Side-chain requirements of a minibinder for the RQC P-site tRNA stabilizing factor

A surface that mixes basic, acidic and nonpolar groups asks a binder to cover the nonpolar ones without leaving the charges cut off from both water and a partner. The site considered here, on the RQC P-site tRNA stabilizing factor from Synergistales, posed this problem to a helical minibinder of 77 residues. All structures and changes in binding described here were predicted by computation, and none was measured.

The target sequence was: MAIRLDKFLKLARLVKRRTVAQEMVEAGAVRIDGRKVKPSSDVKVGSTLEVAFPRRLLVVEVLVDEEAVLKRRGCEPYRLIEDKRVNPETKLWDR

The starting binder sequence was: HLSFDEQVEALARSAKARKEAADRAREGVDASEGERRDLYESLWIILWALVQAAEEYSLDQRRKAARNALRILEEIQ

Folding the sequences together gives this model.
């Protein structure tokens, strides 16, 4: 069973608060496989997430999509593909 | 007077500055400063996201984002 994007972001410790994850996704700061998404969008193993923060852009591959597994200590929820610095005042990707 | 978007941008700059000040204070090793840093960072992210989407947001979306930012502010105080 798939997990909501906003919940995945929090449980994977990409975002510290679920409400922040929700707002990031609604603002277009997160893409799954290059697509626009909603906080409720499903996340599956093998998906590529692009997660933009004010000063960083992270690109990760999802390794775990089960909530119970994500909550375990030592869980590796994703593989980091790219971690680059960005200017917070630059508009996010052209769409 | 400032527009809504200009007020949000000013708040985002303030949250960023407070996060950076908290980062510098963290070098003094105070766990409560680490928690305040995390709260200011969350505030900066939400306000930054609102700025990114300001022209595309409906009124309801703007209200929800503002409420979430206020919720974080309440935790700081």
């Amino acid at each position: 069973m798939a997990i909501r994007l906003d919940k995945f972001l929090k449980l994977a410790r990409l975002v510290k608060r679920r409400t922040v994850a929700q707002e990031m996704v609604e603002a277009g700061a997160v893409r799954i496989d290059g697509r626009k998404v909603k906080p409720s969008s499903d996340v599956k193993v093998g998906s590529t997430l692009e997660v933009a923060f004010p000063r960083r852009l992270l690109v990760v591959e999802v390794l775990v999509d089960e909530e119970a597994v994500l909550k375990r200590r030592g869980c590796e929820p994703y593989r980091l593909i790219e971690d680059k610095r960005v200017n917070p005042e630059t508009k996010l990707w052209d769409r | 007077h400032l527009s809504f978007d200009e007020q949000v941008e000013a708040l985002a700059r303030s949250a960023k500055a407070r996060k950076e000040a908290a980062d510098r204070a963290r070098e003094g090793v105070d766990a409560s400063e680490g928690e305040r840093r995390d709260l200011y960072e969350s505030l900066w992210i939400i306000l930054w996201a609102l700025v990114q989407a300001a022209e595309e947001y409906s009124l309801d979306q703007r209200r929800k984002a503002a409420r979430n930012a206020l919720r974080i502010l309440e935790e700081i105080q």

In the starting model, binder helix 3 formed most of the interface. Its Trp44, Ile45, Ile46 and Trp48 covered a largely nonpolar surface that included target Val20, Met24, Phe53, Pro54 and Leu92, while its Asp38 and Glu41 paired with target Lys16. From binder helix 4, Glu75 reached target Arg17, and Lys64 met target Glu23 and Glu26. At each step, a script applied one or more substitutions to the best design so far, and the variant was ranked against that design.

The first step, Ala65→His + Glu75→Lys, ranked worse and was discarded. On binder helix 4, Ala65 had only grazed target Glu23, whereas Glu75 had formed a salt bridge with target Arg17. The variant could not be placed reliably on the target. Crowding by histidine and repulsion between lysine and arginine were both plausible, but their effects could not be separated.

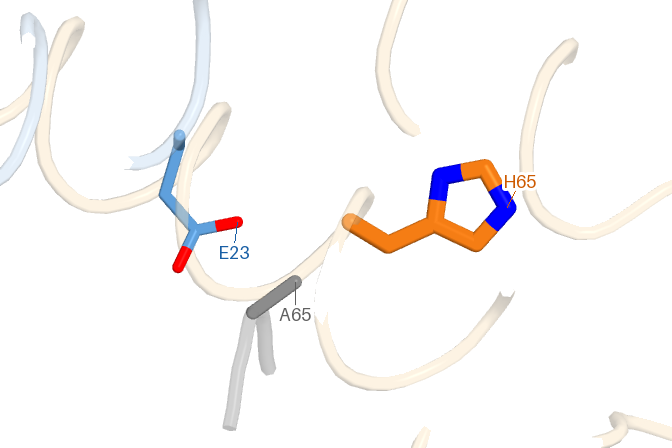
Ala65→His near target Glu23, with the variant laid onto the earlier pose; the old side chain is gray, the new one orange and target residues blue. Dashes in these pictures mark polar contacts in a single prediction; the text counts only contacts that most of the models share.

The second step, Ser42→Asp, ranked better and became the best design so far. The serine, on binder helix 3, had scarcely reached target Arg17 and Val20. Aspartate rested against both and formed a salt bridge with the arginine. The gain probably reflected fuller contact at this basic edge of the site, perhaps helped by the complementary charge.

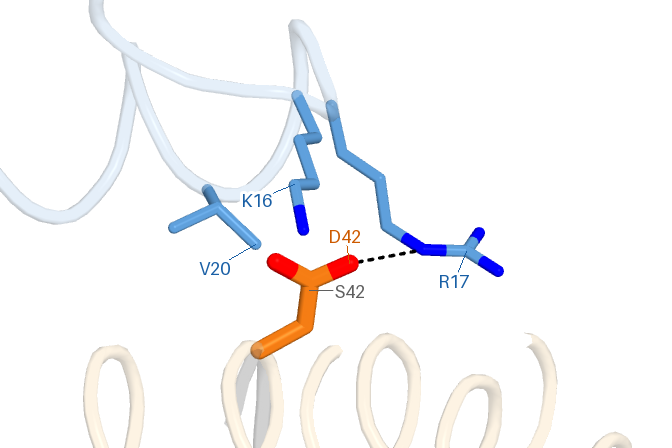
Ser42→Asp beside target Lys16, Arg17 and Val20.

With Gln61→Arg, the third step ranked better, and the substitution was carried forward alongside Asp42. Glutamine at this position in binder helix 4 had lacked a stable partner. The longer, positively charged arginine lay against target Glu26 and paired with target Glu23, which lost its salt bridge to binder Lys64. Binder Tyr57 also gained a hydrogen bond to the backbone of target Glu26. The benefit therefore seemed to come from a rearrangement around the acidic patch.

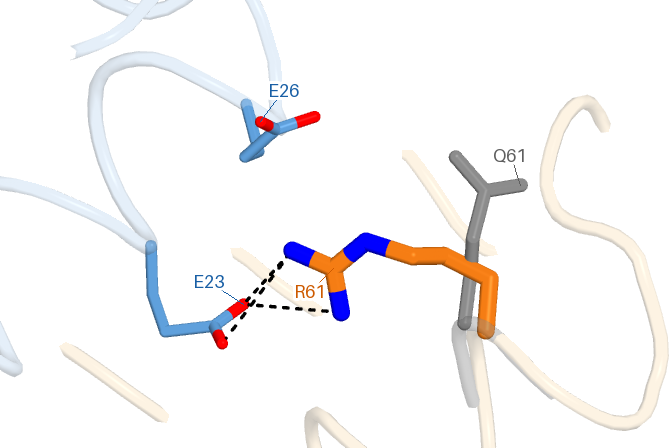
Gln61→Arg with target Glu23 and Glu26.

The fourth step combined Tyr57→Gly + Ala65→Ser and ranked far worse. Tyr57, in the binder loop between helices 3 and 4, had leaned on target Glu26 and hydrogen bonded to the backbone of that residue and target Ala27. Glycine kept none of this. New contacts, including a hydrogen bond from binder Ser65 to target Glu23, did not compensate. Loss of the large side chain and a more flexible loop were likely causes, although neither substitution was tested alone.

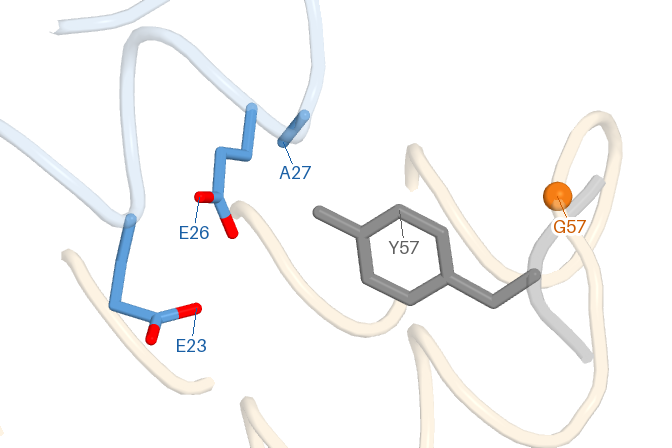
Tyr57→Gly facing target Glu23, Glu26 and Ala27.

Trp44→Tyr + Ala53→Ile, the fifth step, also ranked far worse. On binder helix 3, Trp44 had covered target Pro54 and Arg55, and Ala53 had sat against target Ala27. No dependable arrangement of the new complex emerged. The smaller ring may have covered too little surface, or the branched isoleucine may have been too bulky for a space that suited a methyl group.

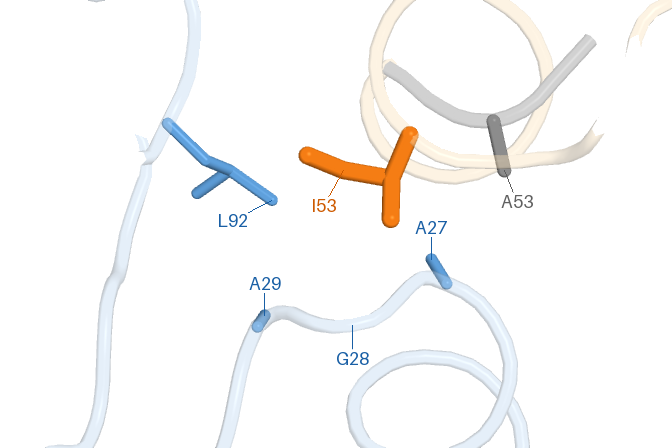
Ala53→Ile, overlaid on the earlier pose, with target Ala27, Gly28, Ala29 and Leu92.

In the sixth step, Asp42→Leu ranked far worse, so aspartate was retained. The substitution removed the carboxylate that had paired with target Arg17, next to target Val20, and left the binder's position uncertain. A branched aliphatic side chain apparently suited this spot poorly, but the result did not establish whether shape or charge was responsible.

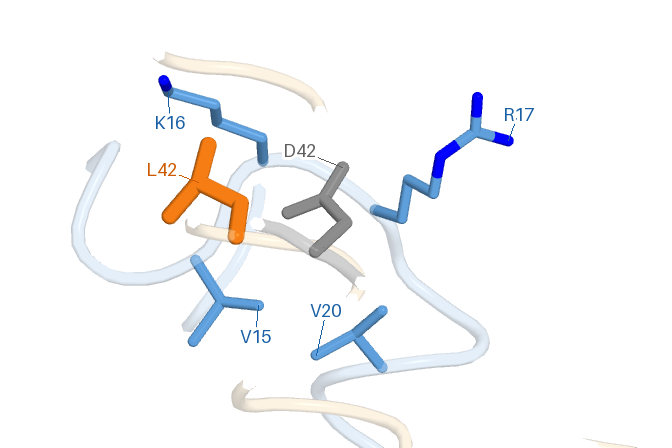
Asp42→Leu, superimposed on the earlier pose, beside target Val15, Lys16, Arg17 and Val20.

The seventh step introduced Ile72→Tyr, and the design ranked far worse. The isoleucine, on binder helix 4, had lain against target Arg17. With tyrosine, the model settled on no trustworthy placement. One possible reading was that the larger, rigid ring disturbed an arginine already engaged by binder Asp42 and Glu75.

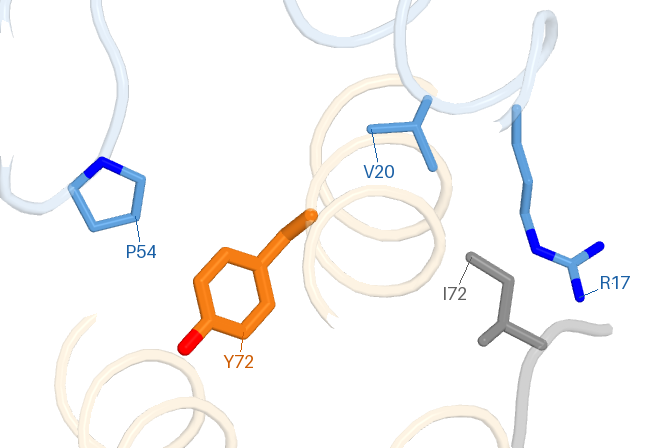
Ile72→Tyr, laid onto the earlier pose, with target Arg17, Val20 and Pro54.

Ser32→Ala + Glu56→Lys ranked far better in the eighth step, and both substitutions joined the best design so far. Binder position 32, in a loop, made no persistent target contact before or after. On helix 3, Lys56 reached target Trp93, where glutamate had found no steady partner; lysine's long chain and positive charge generally suit an aromatic ring. Elsewhere, binder Trp44 gained contact with target Pro88, and binder Asp30 formed a salt bridge with target Arg55, although binder Arg26 also came near that like charge. Binder Asn68 lost contact with target Thr19. These scattered changes suggested an adjustment of the whole interface, for which neither substitution alone could be credited.

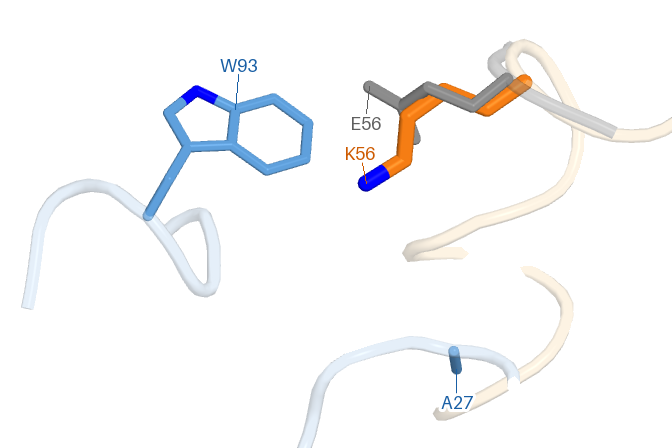
Glu56→Lys with target Ala27 and Trp93.

The ninth step, Glu75→Val, ranked about the same and was not adopted. Valine gave up the salt bridge to target Arg17 and made no lasting contact of its own, while binder Arg61 gained a salt bridge to target Glu26. The original pair thus appeared dispensable, perhaps because binder Asp42 still offered the arginine a negative charge.

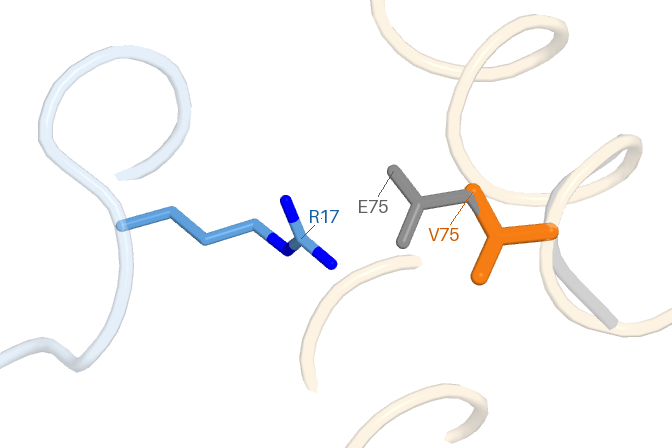
Glu75→Val near target Arg17.

After Tyr57→Arg, the tenth step, the ranking was essentially unchanged, and tyrosine stayed. Arginine preserved the packing and backbone hydrogen bond at target Glu26, but not the bond to target Ala27. Binder Lys64 now paired with target Glu23 and Glu26, as binder Arg61 let go of them. The acidic patch seemed able to exchange one basic partner for another at little predicted cost.

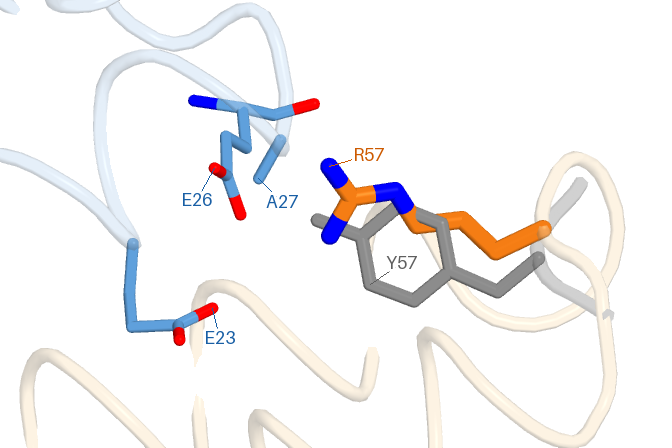
Tyr57→Arg alongside target Glu23, Glu26 and Ala27.

The eleventh step, Arg26→Ala + Ile46→Met, ranked far worse. Alanine on binder helix 2 removed a like charge near target Arg55, but also the packing against it. Methionine on helix 3 kept isoleucine's contacts with target Val20 and Glu23 and extended to target Thr19. Despite some gains elsewhere, binder Asp30 lost its salt bridge to target Arg55, and binder Trp44 and Gln52 lost contacts with target Pro88 and Thr90, respectively. Either substitution could have shifted how the binder sat, and relieving an apparent repulsion brought no net benefit.

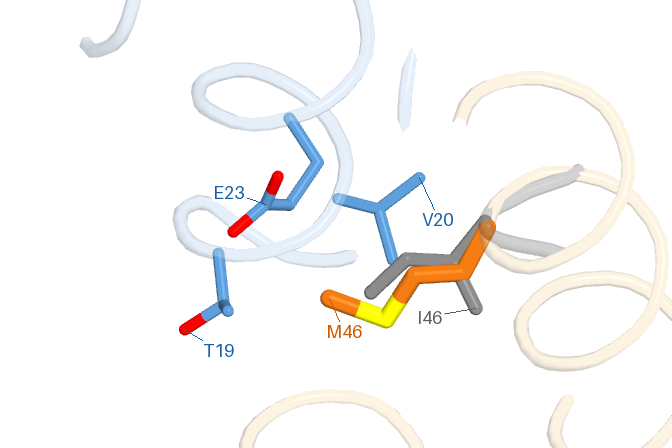
Ile46→Met with target Thr19, Val20 and Glu23.

In the twelfth step, the variant carrying Trp48→Tyr + Ile72→Asp ranked worse. Tyrosine still touched target Pro54 and Pro88, kept the hydrogen bond to the latter's backbone and reached target Trp93. However, it lost tryptophan's contacts with target Ala29, Ala52, Phe53 and Leu92, and binder Gln52 lost hydrogen bonds to the backbone of target Pro88 and Thr90. Binder Asp72 replaced packing against target Arg17 with a salt bridge. Poorer coverage of the nonpolar surface was a reasonable explanation, though the aspartate may also have contributed.

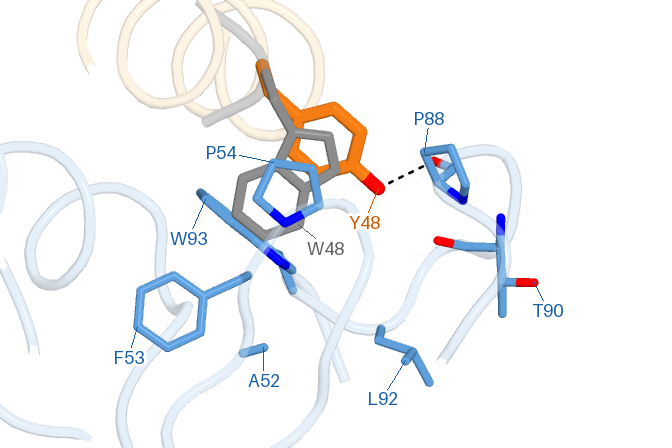
Trp48→Tyr among target Ala52, Phe53, Pro54, Pro88, Thr90, Leu92 and Trp93.

Lys19→Ile, the thirteenth step, ranked far worse. The lysine on binder helix 2 had merely brushed target Glu89, and isoleucine made no stable contact, so the local contacts did not explain the size of the effect. Binder Arg26 and Asp30 also lost their charge interactions with target Arg55, which hinted at an indirect effect on the placement of helix 2.

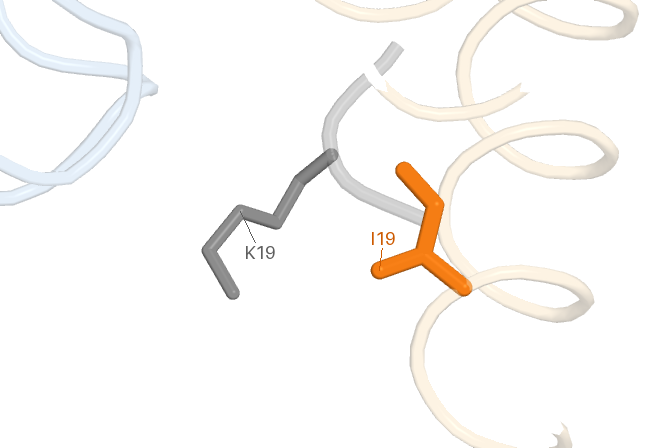
Lys19→Ile, with the old binder laid onto the new pose and no target residue close enough to be drawn.

At the fourteenth step, Asp42→Phe ranked about level with the best design so far, which kept its aspartate. Phenylalanine lost the salt bridge but maintained packing against target Arg17 and Val20 and added target Lys16; binder Arg61 also paired with target Glu26. A negative charge was therefore not essential here. A flat ring lying along the basic side chains may have compensated in a way that leucine could not.

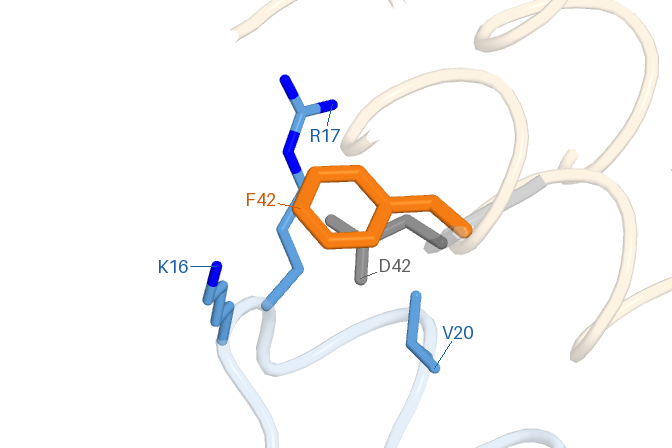
Asp42→Phe beside target Lys16, Arg17 and Val20.

The fifteenth step, Ala65→Asn, made no appreciable difference to the ranking and was not kept. Where alanine had hardly reached target Glu23, asparagine both rested against it and donated a hydrogen bond. That glutamate already had binder Arg61 and Asn68 as partners, so another polar contact may have done little more than replace water.

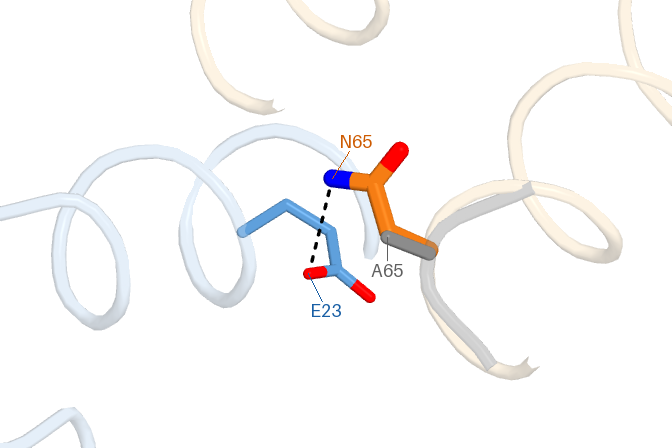
Ala65→Asn next to target Glu23.

With Tyr57→Phe, the sixteenth step ranked about the same, and tyrosine again remained. Phenylalanine lay against target Glu26 and Ala27 without the hydrogen bonds to their backbone. Taken with the arginine and glycine variants, this suggested that a substantial side chain against target Glu26 mattered more than those bonds.

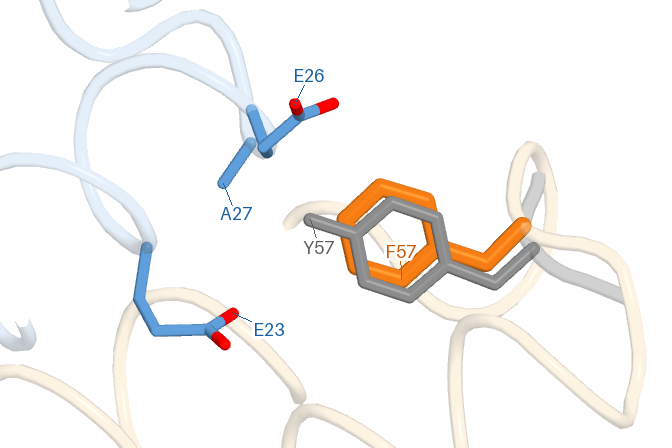
Tyr57→Phe with target Glu23, Glu26 and Ala27.

The best design overall came from the eighth step and carried Ser32→Ala + Ser42→Asp + Glu56→Lys + Gln61→Arg. It ranked far better than the start, and its interface was predicted with confidence.

Its sequence was: HLSFDEQVEALARSAKARKEAADRAREGVDAAEGERRDLYEDLWIILWALVQAAEKYSLDRRRKAARNALRILEEIQ

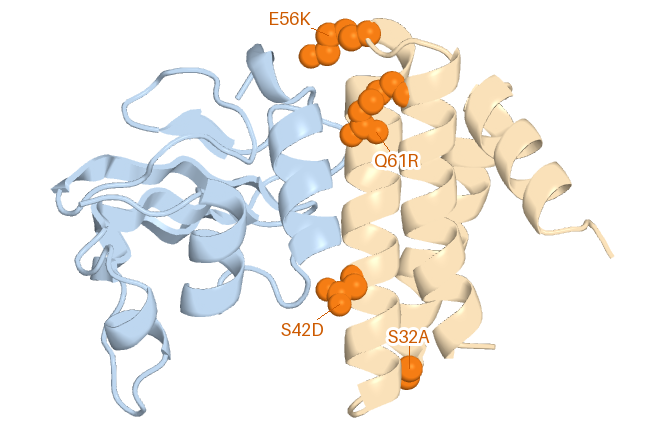
The whole final complex, with the target pale blue, the binder pale orange and side chains that differ from the start shown as orange spheres.

Overall, the predictions favored a nonpolar core on binder helix 3, with Trp44, Ile45, Ile46 and Trp48 covering the target surface around Val20, Phe53 and Pro54, a small Ala53 against target Ala27, and Gln52 bonding to the backbone of the target loop from Pro88 to Leu92. Around this core they favored acidic residues facing target Lys16, aspartate or phenylalanine at binder position 42 beside target Arg17, and arginine at position 61 against the acidic patch. Binder position 57 accepted tyrosine, phenylalanine or arginine. Lys56, against target Trp93, was favored together with Ala32. The salt bridge from binder Asp30 to target Arg55 appeared with a large gain and vanished in two large losses, although its own contribution was never isolated.

The predictions disfavored leucine at binder position 42, tyrosine at 72 and isoleucine at 19. On the weaker evidence of paired substitutions, they also argued against shrinking either interface tryptophan, enlarging Ala53, placing glycine at 57, or replacing Arg26 and Ile46 together. Adding a hydrogen bond at binder position 65 or removing the salt bridge at 75 changed predicted binding little, so the predictions appeared to reward the fit of each side chain more than the mere presence of a polar contact.